Student: The target is a bacterial HipA N-terminal subdomain 1 domain-containing protein.

Target sequence: MKQAGIFVNDVFCGILTEDEEGFHFAYDKSYLERKDAAPVSPTMPLTQRQYDKEMMFPVFDGLIPEGWLLDIASSSWKINPRDRMSLLMACCKDCIGNISVKPMSHE

Starting nanobody, numbered sequentially: QVQLQESGGGLVQPGGSLRLSCAASGSNFKDYNRGWYRQDPGKGRELVALIFNDGGTLYAGSVKGRFTISRDNAKNTVYLEMSSLKPEDTAVYYCNAHLYGRSRPVEDFWGQGTQVTVSS

Structure prediction before any mutation:
Amino acid sequence: MKQAGIFVNDVFCGILTEDEEGFHFAYDKSYLERKDAAPVSPTMPLTQRQYDKEMMFPVFDGLIPEGWLLDIASSSWKINPRDRMSLLMACCKDCIGNISVKPMSHE
Amino acid sequence: QVQLQESGGGLVQPGGSLRLSCAASGSNFKDYNRGWYRQDPGKGRELVALIFNDGGTLYAGSVKGRFTISRDNAKNTVYLEMSSLKPEDTAVYYCNAHLYGRSRPVEDFWGQGTQVTVSS
């Protein structure tokens, strides 16, 4: 099981999880309480707290670099290009724009 | 009934340290993620730190390197060690237990809060 924190404009938004059943995203309660909260995607409105998919959510998958940048990232970290969760956590630590991904620290 | 009870808040000078505790009763929270949030008057609650059921941690940028979250599952308790405290850390601190990002219903439990005041 892999988990990462999702931040929107540096505000903690929710937790992205990969497990045996697929991918799960849950909005954090503190995010839902904000007056300025916006959904991470038009397909993931704030009216539903948790979303589940068999494949990585398109909004997060789109943050992963493509082309030769992906080749360098996967080669440098020895990450299977099909392992979208591991790529997201390795490549998207401080994305510019409004969404960033922070992996959990075990150290 | 499930209860989360914070303790350890108080008044401290800038640069000082505090240790917050959150004891849970009425359920075993070993499989839950545990967290600390804080709230200033007139603002919403914001994340301070999370500790996951596997021991992984996540910190808000404003406290990383100064605060440490830990858990003792045998005591059903989560801790926040706060050091190098600043006036900006003044807030009511709430502990939380939740199940997020898993294939099951989302559940949240909150404590009543403990005041931390950092002032000379």
């Amino acid at each position: 099981m892999k988990q990462a924190g999702i931040f929107v404009n540096d505000v903690f938004c929710g937790i992205l999880t990969e497990d045996e059943e697929g991918f799960h995203f849950a909005y954090d309660k503190s995010y839902l309480e904000r007056k300025d909260a916006a959904p991470v995607s038009p397909t993931m409105p704030l009216t539903q707290r948790q979303y589940d998919k068999e494949m990585m959510f398109p909004v997060f998958d789109g943050l992963i670099p493509e082309g030769w940048l992906l080749d360098i990232a996967s080669s440098s970290w020895k990450i299977n290009p099909r392992d979208r969760m591991s790529l997201l956590m390795a490549c998207c630590k401080d994305c510019i724009g409004n969404i960033s991904v922070k992996p959990m620290s075990h150290e | 009934q499930v209860q989360l009870q914070e303790s350890g808040g108080g008044l401290v000078q800038p640069g000082g340290s505090l240790r917050l505790s959150c004891a849970a009763s009425g359920s075993n929270f070993k499989d839950y993620n545990r967290g600390w949030y804080r709230q200033d008057p007139g603002k919403g609650r914001e994340l301070v730190a999370l500790i996951f059921n596997d021991g992984g941690t996540l910190y808000a940028g404003s406290v990383k390197g100064r605060f440490t979250i830990s858990r003792d599952n045998a005591k059903n308790t989560v801790y926040l060690e706060m050091s190098s405290l600043k006036p900006e850390d003044t807030a009511v601190y709430y502990c939380n237990a939740h199940l997020y990002g898993r294939s099951r219903p989302v559940e949240d439990f909150w404590g009543q809060g403990t005041q931390v005041t950092v002032s000379s």

Tutor: Every structure and outcome here is a computed prediction, not an assay result.

Student: Which way do L58A, S103Y and R104D shift affinity?

Tutor: Sharply downward, by prediction. Binder Leu58 in CDR2 lies against target Phe7, Phe12, Lys102 and Met104, while the two CDR3 residues only graze the target. Alanine plausibly leaves that largely hydrophobic patch uncovered, but the variant has no reliable placement, so the cause is uncertain.

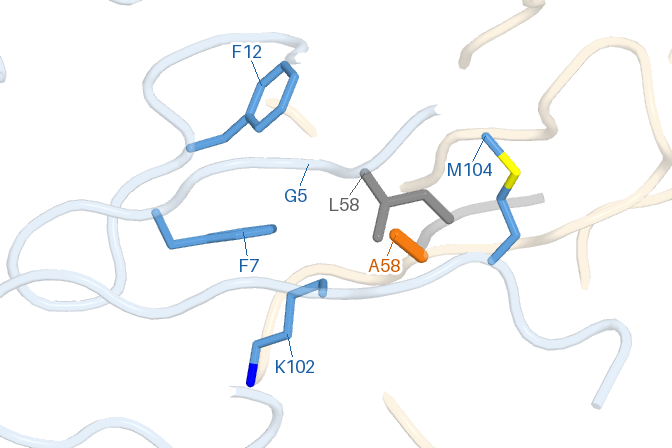
L58A near target Phe7, Phe12 and Met104, with the old side chain gray, the new orange and target residues blue. Only one of the repeated predictions is pictured each time, with dashes for its possible hydrogen bonds; a bond that most other predictions lack is treated as absent in the text.

Student: Would R102Y with R104P bind better or worse?

Tutor: About the same, the prediction says. Tyrosine, like binder Arg102, only brushes target His24 and Gln50, and proline gives up a faint contact with Gln50. Little seems to be at stake.

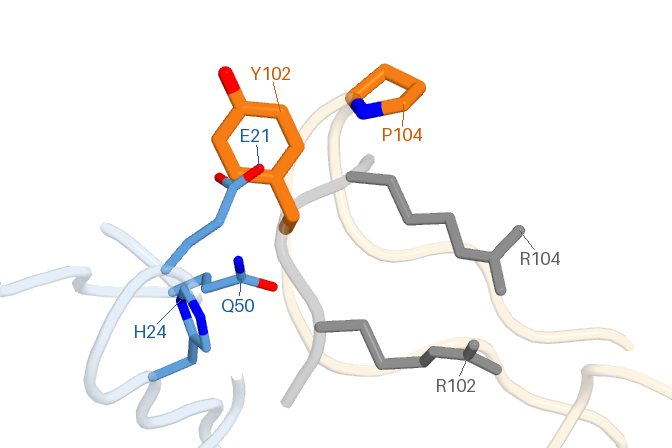
R102Y and R104P near target Glu21, His24 and Gln50.

Student: Do T57N, Y100L and D108K make it stickier?

Tutor: No, far less sticky in the model, with no dependable pose. Originally, binder Thr57 hydrogen-bonds to target Ser105, Tyr100 to target Asp28 and Arg49, and Asp108 forms a salt bridge with Arg49. Lysine may repel that arginine, though the effects can't be separated.

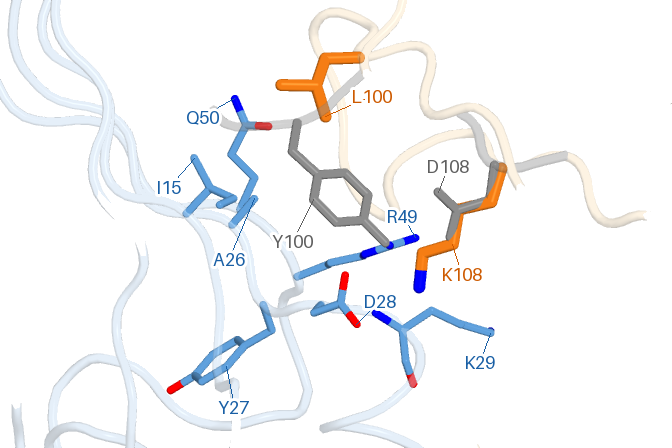
Y100L and D108K, laid onto the earlier pose, near target Asp28 and Arg49.

Student: Does a design with T57E, R102F and S103R gain or lose affinity?

Tutor: Neither; predicted affinity holds. Binder Glu57 keeps the backbone-to-backbone bond with target Ser105, which needs no particular side chain. Phe102 settles against target Glu21, His24 and Asp52, while Arg103 finds no lasting partner.

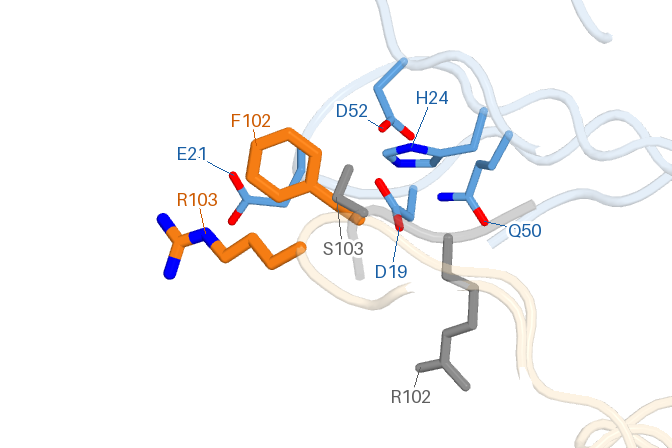
R102F and S103R near target Glu21, His24 and Asp52, with the old binder laid onto the new pose.

Student: Is the L50W, Y100H design a stronger binder?

Tutor: No, it is predicted to be much weaker. Binder position 50 leaves target Phe12 for Ile15. His100 abandons target Asp28 and Arg49 for Met1, Gln3 and Thr17, and framework Trp110 loses target Lys29. The bulky tryptophan may be unseating the interface.

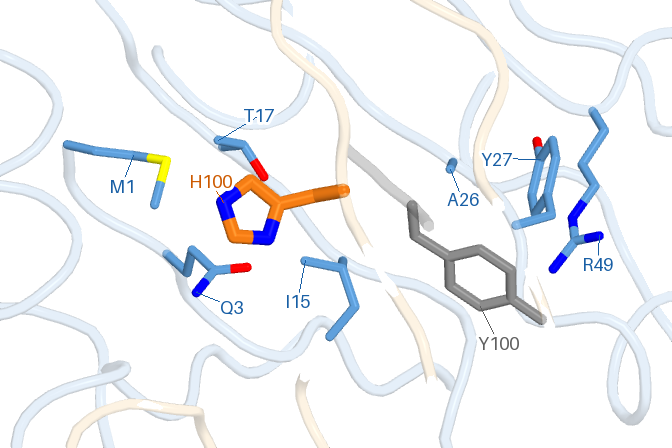
Y100H among target Gln3, Thr17 and Arg49.

Student: Where do G56L and R104P take affinity?

Tutor: Steeply down, as modelled. Binder Leu56 rests on target Met104 and His106, which glycine only skims, but Pro104 has no stable partner and binder Val106 loses target Arg49. R104P was tolerated earlier in other company, and these contacts hardly explain so large a drop.

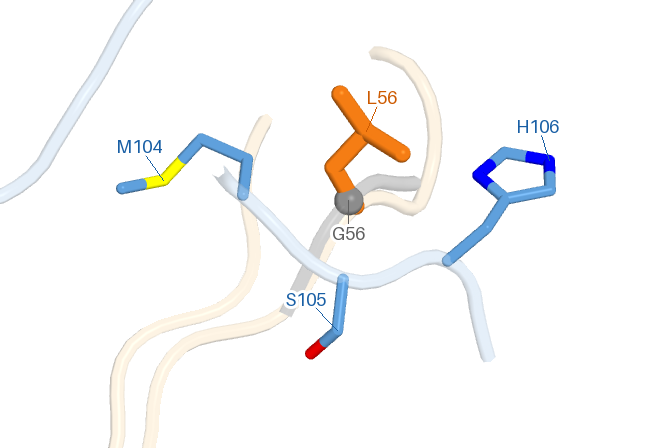
G56L beside target Met104, Ser105 and His106.

Student: Should I expect better or worse binding from N53Y with Y100F?

Tutor: Expect little change. Binder Phe100 still covers target Ile15 and Ala26 but, lacking a hydroxyl, cannot bond to Asp28 and Arg49. New hydrogen bonds may compensate: binder Tyr53 to the backbone of target Met1, and binder Asn33 to target Gln3.

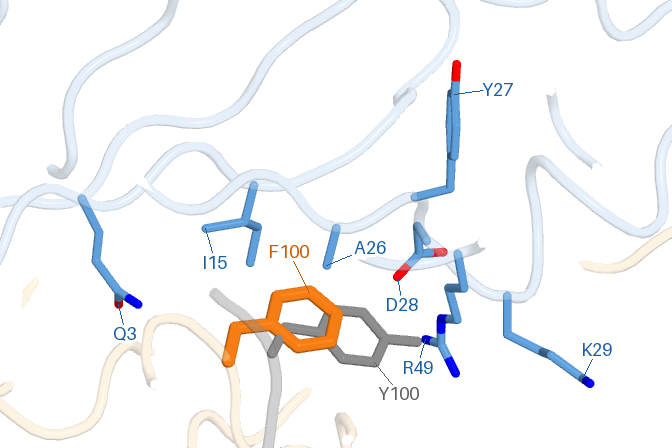
Y100F near target Ile15, Ala26, Asp28 and Arg49.

Student: Do F52Y, H98L and S103H make it stickier?

Tutor: Yes, by prediction, and this becomes the working design. Binder Tyr52 touches target Gln3, Ile15 and Met104 just as phenylalanine does, and Leu98 only grazes target Arg49. His103 adds hydrogen bonds to target Asp19 and, through backbone, Gln50, while Tyr100 leaves target Ile15 and Ala26. Better anchoring of CDR3 may be the reason, but no substitution is isolated.

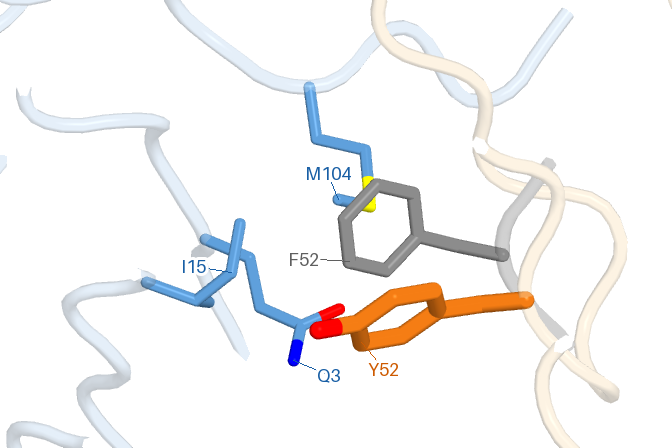
F52Y against target Gln3, Ile15 and Met104.

Student: Does adding Y52N and Y59F gain or lose affinity?

Tutor: It gains predicted affinity, so both are carried forward. Binder Asn52 hydrogen-bonds to target Gln3 and still touches Met104, while Phe59 makes no consistent contact. The pose shifts: binder Asn33 also bonds to Gln3, Leu50 reaches target Ile15, and Leu58 slips off target Phe12. A small amide may suit the polar Gln3 better than a ring.

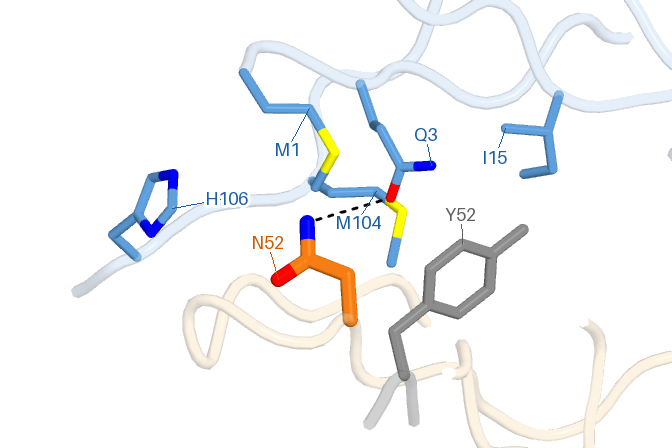
Y52N near target Gln3, Ile15 and Met104.

Student: Is the G56N, D108T design stronger?

Tutor: No, it is modelled to bind about as well. Binder Asn56 adds hydrogen bonds to target His106. Thr108 trades the salt bridge with target Arg49 for a hydrogen bond and leans on Lys29. Gains and losses may cancel.

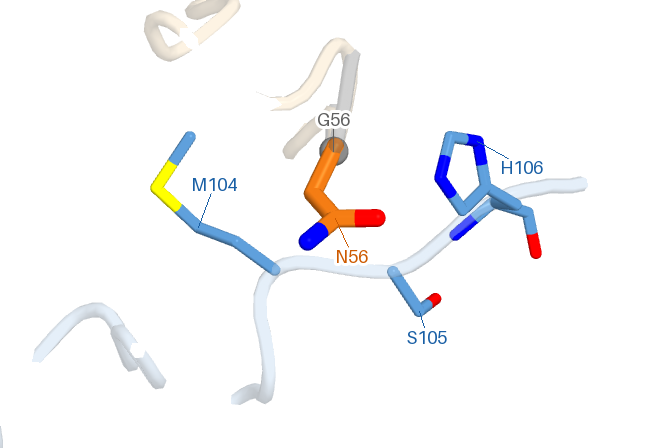
G56N beside target Met104, Ser105 and His106.

Student: Which way do N52F and L98I move affinity?

Tutor: Downward, in the prediction. Binder Phe52 regains target Ile15 but cannot hydrogen-bond to Gln3, and binder Leu50 loses Ile15. Position 98 is marginal with either side chain, so I suspect the missing bond.

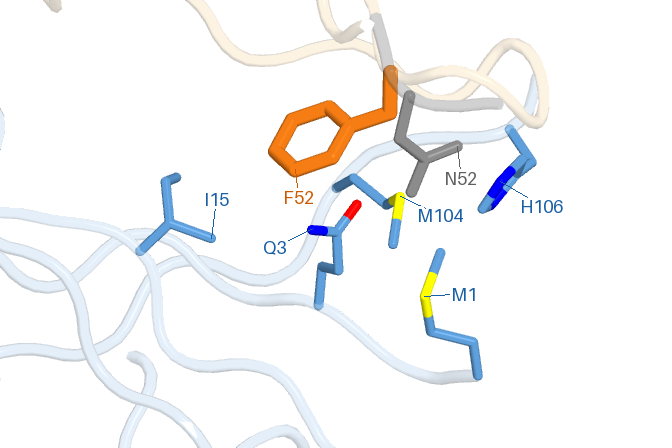
N52F near target Gln3, Ile15 and Met104.

Student: Is G55K with Y100W better or worse?

Tutor: Neither, as computed. Binder Lys55 merely brushes target His106. By now Tyr100 hydrogen-bonds to target Gln3 and Thr17; tryptophan exchanges those bonds for packing against Thr17 and His24, apparently an even trade.

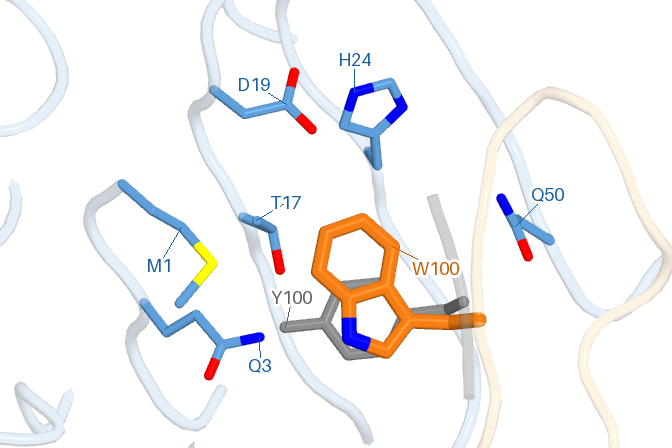
Y100W near target Gln3, Thr17 and His24.

Student: Do N53V and Y100T make it stickier?

Tutor: Yes, the model finds it stickier, and it becomes the working design. Binder Val53, like asparagine, scarcely reaches target Met1. Thr100 hydrogen-bonds to target Gln50 instead of Gln3 and Thr17, and binder Arg102 gains a backbone bond with target Asp19 and a salt bridge with Glu20. Some other CDR3 bonds go, but the smaller residue may let the loop settle against this acidic stretch.

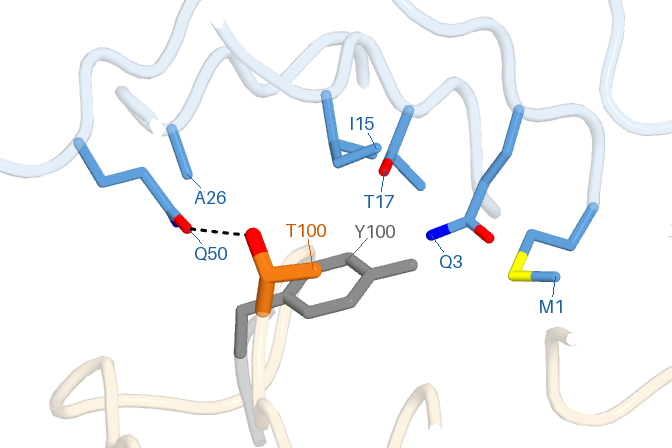
Y100T near target Gln3, Thr17 and Gln50.

Student: Does N52F with L98N gain or lose affinity?

Tutor: It loses a great deal of predicted affinity. Binder Phe52 again touches target Ile15, but neither it nor binder Asn33 bonds to target Gln3, and Thr100 lets go of target Gln50. Asn98 stays peripheral, though it could disturb CDR3. This second decline with N52F supports a polar residue there.

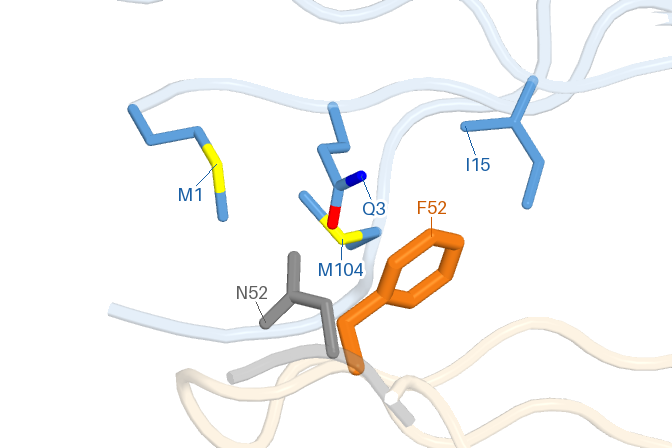
N52F against target Gln3, Ile15 and Met104.

Student: Is the G56L, T57Y design stronger?

Tutor: No, predicted binding is similar. Binder Leu56 lies along target Met104 to His106, and Tyr57 keeps the backbone bond with Ser105 while reaching His106 and Glu107. Extra contact with this possibly flexible tail seems to buy little. Evidently G56L is not always harmful.

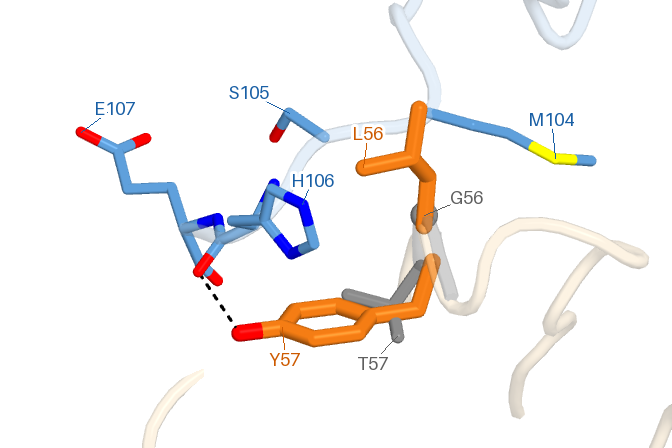
T57Y and G56L along target Met104 to Glu107.

Student: What direction does affinity take with G101P and D108S?

Tutor: Downward, as modelled. Binder Pro101 keeps the backbone bond with target Gln50 and touches His24, but its neighbors Thr100 and Arg102 lose their bonds to target Gln50 and Asp19. Ser108 forfeits the salt bridge with target Arg49. Loop stiffening or lost charge could be responsible, although the uncharged Thr108 was tolerated earlier.

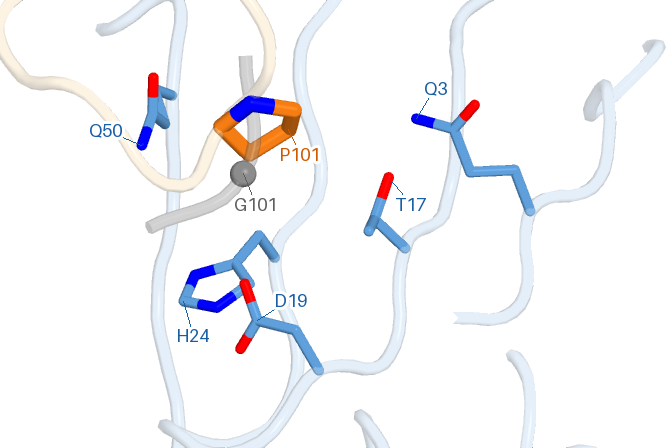
G101P near target Asp19, His24 and Gln50.

Student: Would L50F with N52E bind better or worse?

Tutor: Much worse, by prediction. Binder Phe50 keeps target Phe12 but swaps Met104 for Ile15, and Glu52 bonds to target His106 instead of Gln3. Both a ring at 50 and losing the Gln3 bond have accompanied declines before, so either may matter.

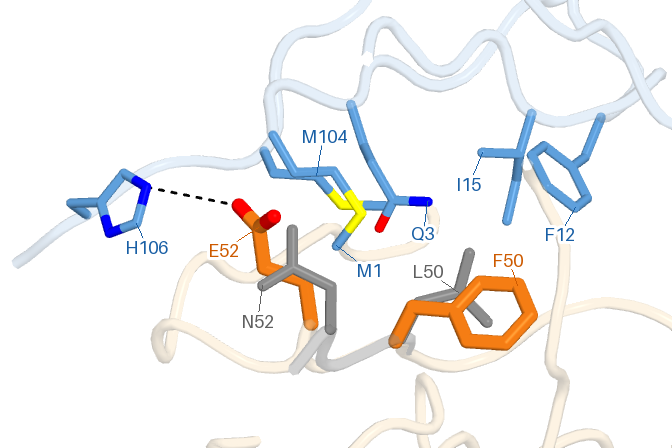
N52E and L50F near target Gln3, Phe12, Ile15 and His106.

Student: Do L58F and R102I make it stickier?

Tutor: No, far less sticky in the model. Binder Phe58 touches target Phe7 and Lys102 just as leucine does. Ile102 keeps the backbone bond with target Asp19 but loses the salt bridge with Glu20. That loss is a plausible cause, since the tolerated replacements of Arg102 came before the bridge formed, but Phe58 may also fit poorly.

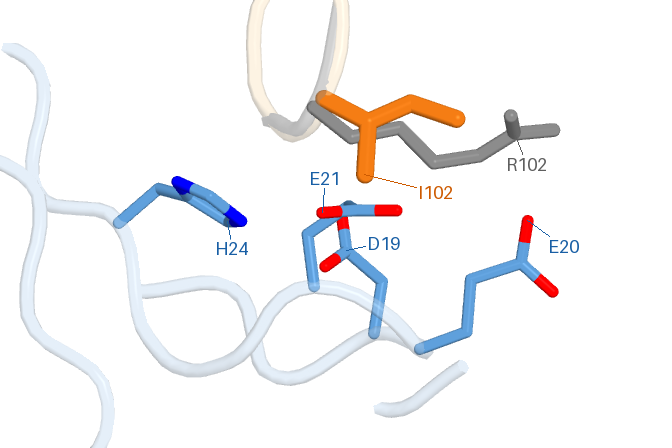
R102I beside target Asp19, Glu20 and Glu21.

Student: Which design is best overall?

Tutor: The one carrying F52N, N53V, Y59F, H98L, Y100T and S103H. It is predicted to bind far better than the start, with a well-defined interface.

Final sequence: QVQLQESGGGLVQPGGSLRLSCAASGSNFKDYNRGWYRQDPGKGRELVALINVDGGTLFAGSVKGRFTISRDNAKNTVYLEMSSLKPEDTAVYYCNALLTGRHRPVEDFWGQGTQVTVSS

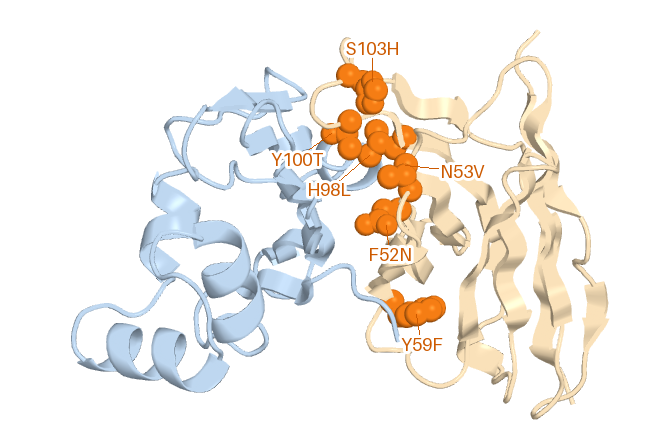
The final complex, target pale blue and binder pale orange, with side chains that differ from the start as orange spheres.

Student: So what does this target want from a binder?

Tutor: The predictions favor a hydrophobic patch combined with well-placed polar partners. Binder leucines 47, 50 and 58 cover target Phe7, Phe12 and Met104. Binder Asn33 and Asn52 hydrogen-bond to target Gln3, and position 57 pairs with the backbone of Ser105. In the framework, Tyr37 bonds to target Asp28 and Arg45 to Glu33, though neither was varied.

In CDR3, they favor a small polar Thr100 and Gly101 bonding to target Gln50, with Val106 against Arg49 and Gln50. Charges should be complementary: binder Arg102 with target Glu20, Arg104 with target Asp52, and Asp108 with target Arg49.

They disfavor rings at binder position 50, resizing Leu58, replacing Asn52 with phenylalanine or glutamate, proline at 101, losing the Arg102 salt bridge and lysine at 108. Each comes from combined substitutions, so these cautions are inferences. Added contact with the target's tail brings no predicted gain.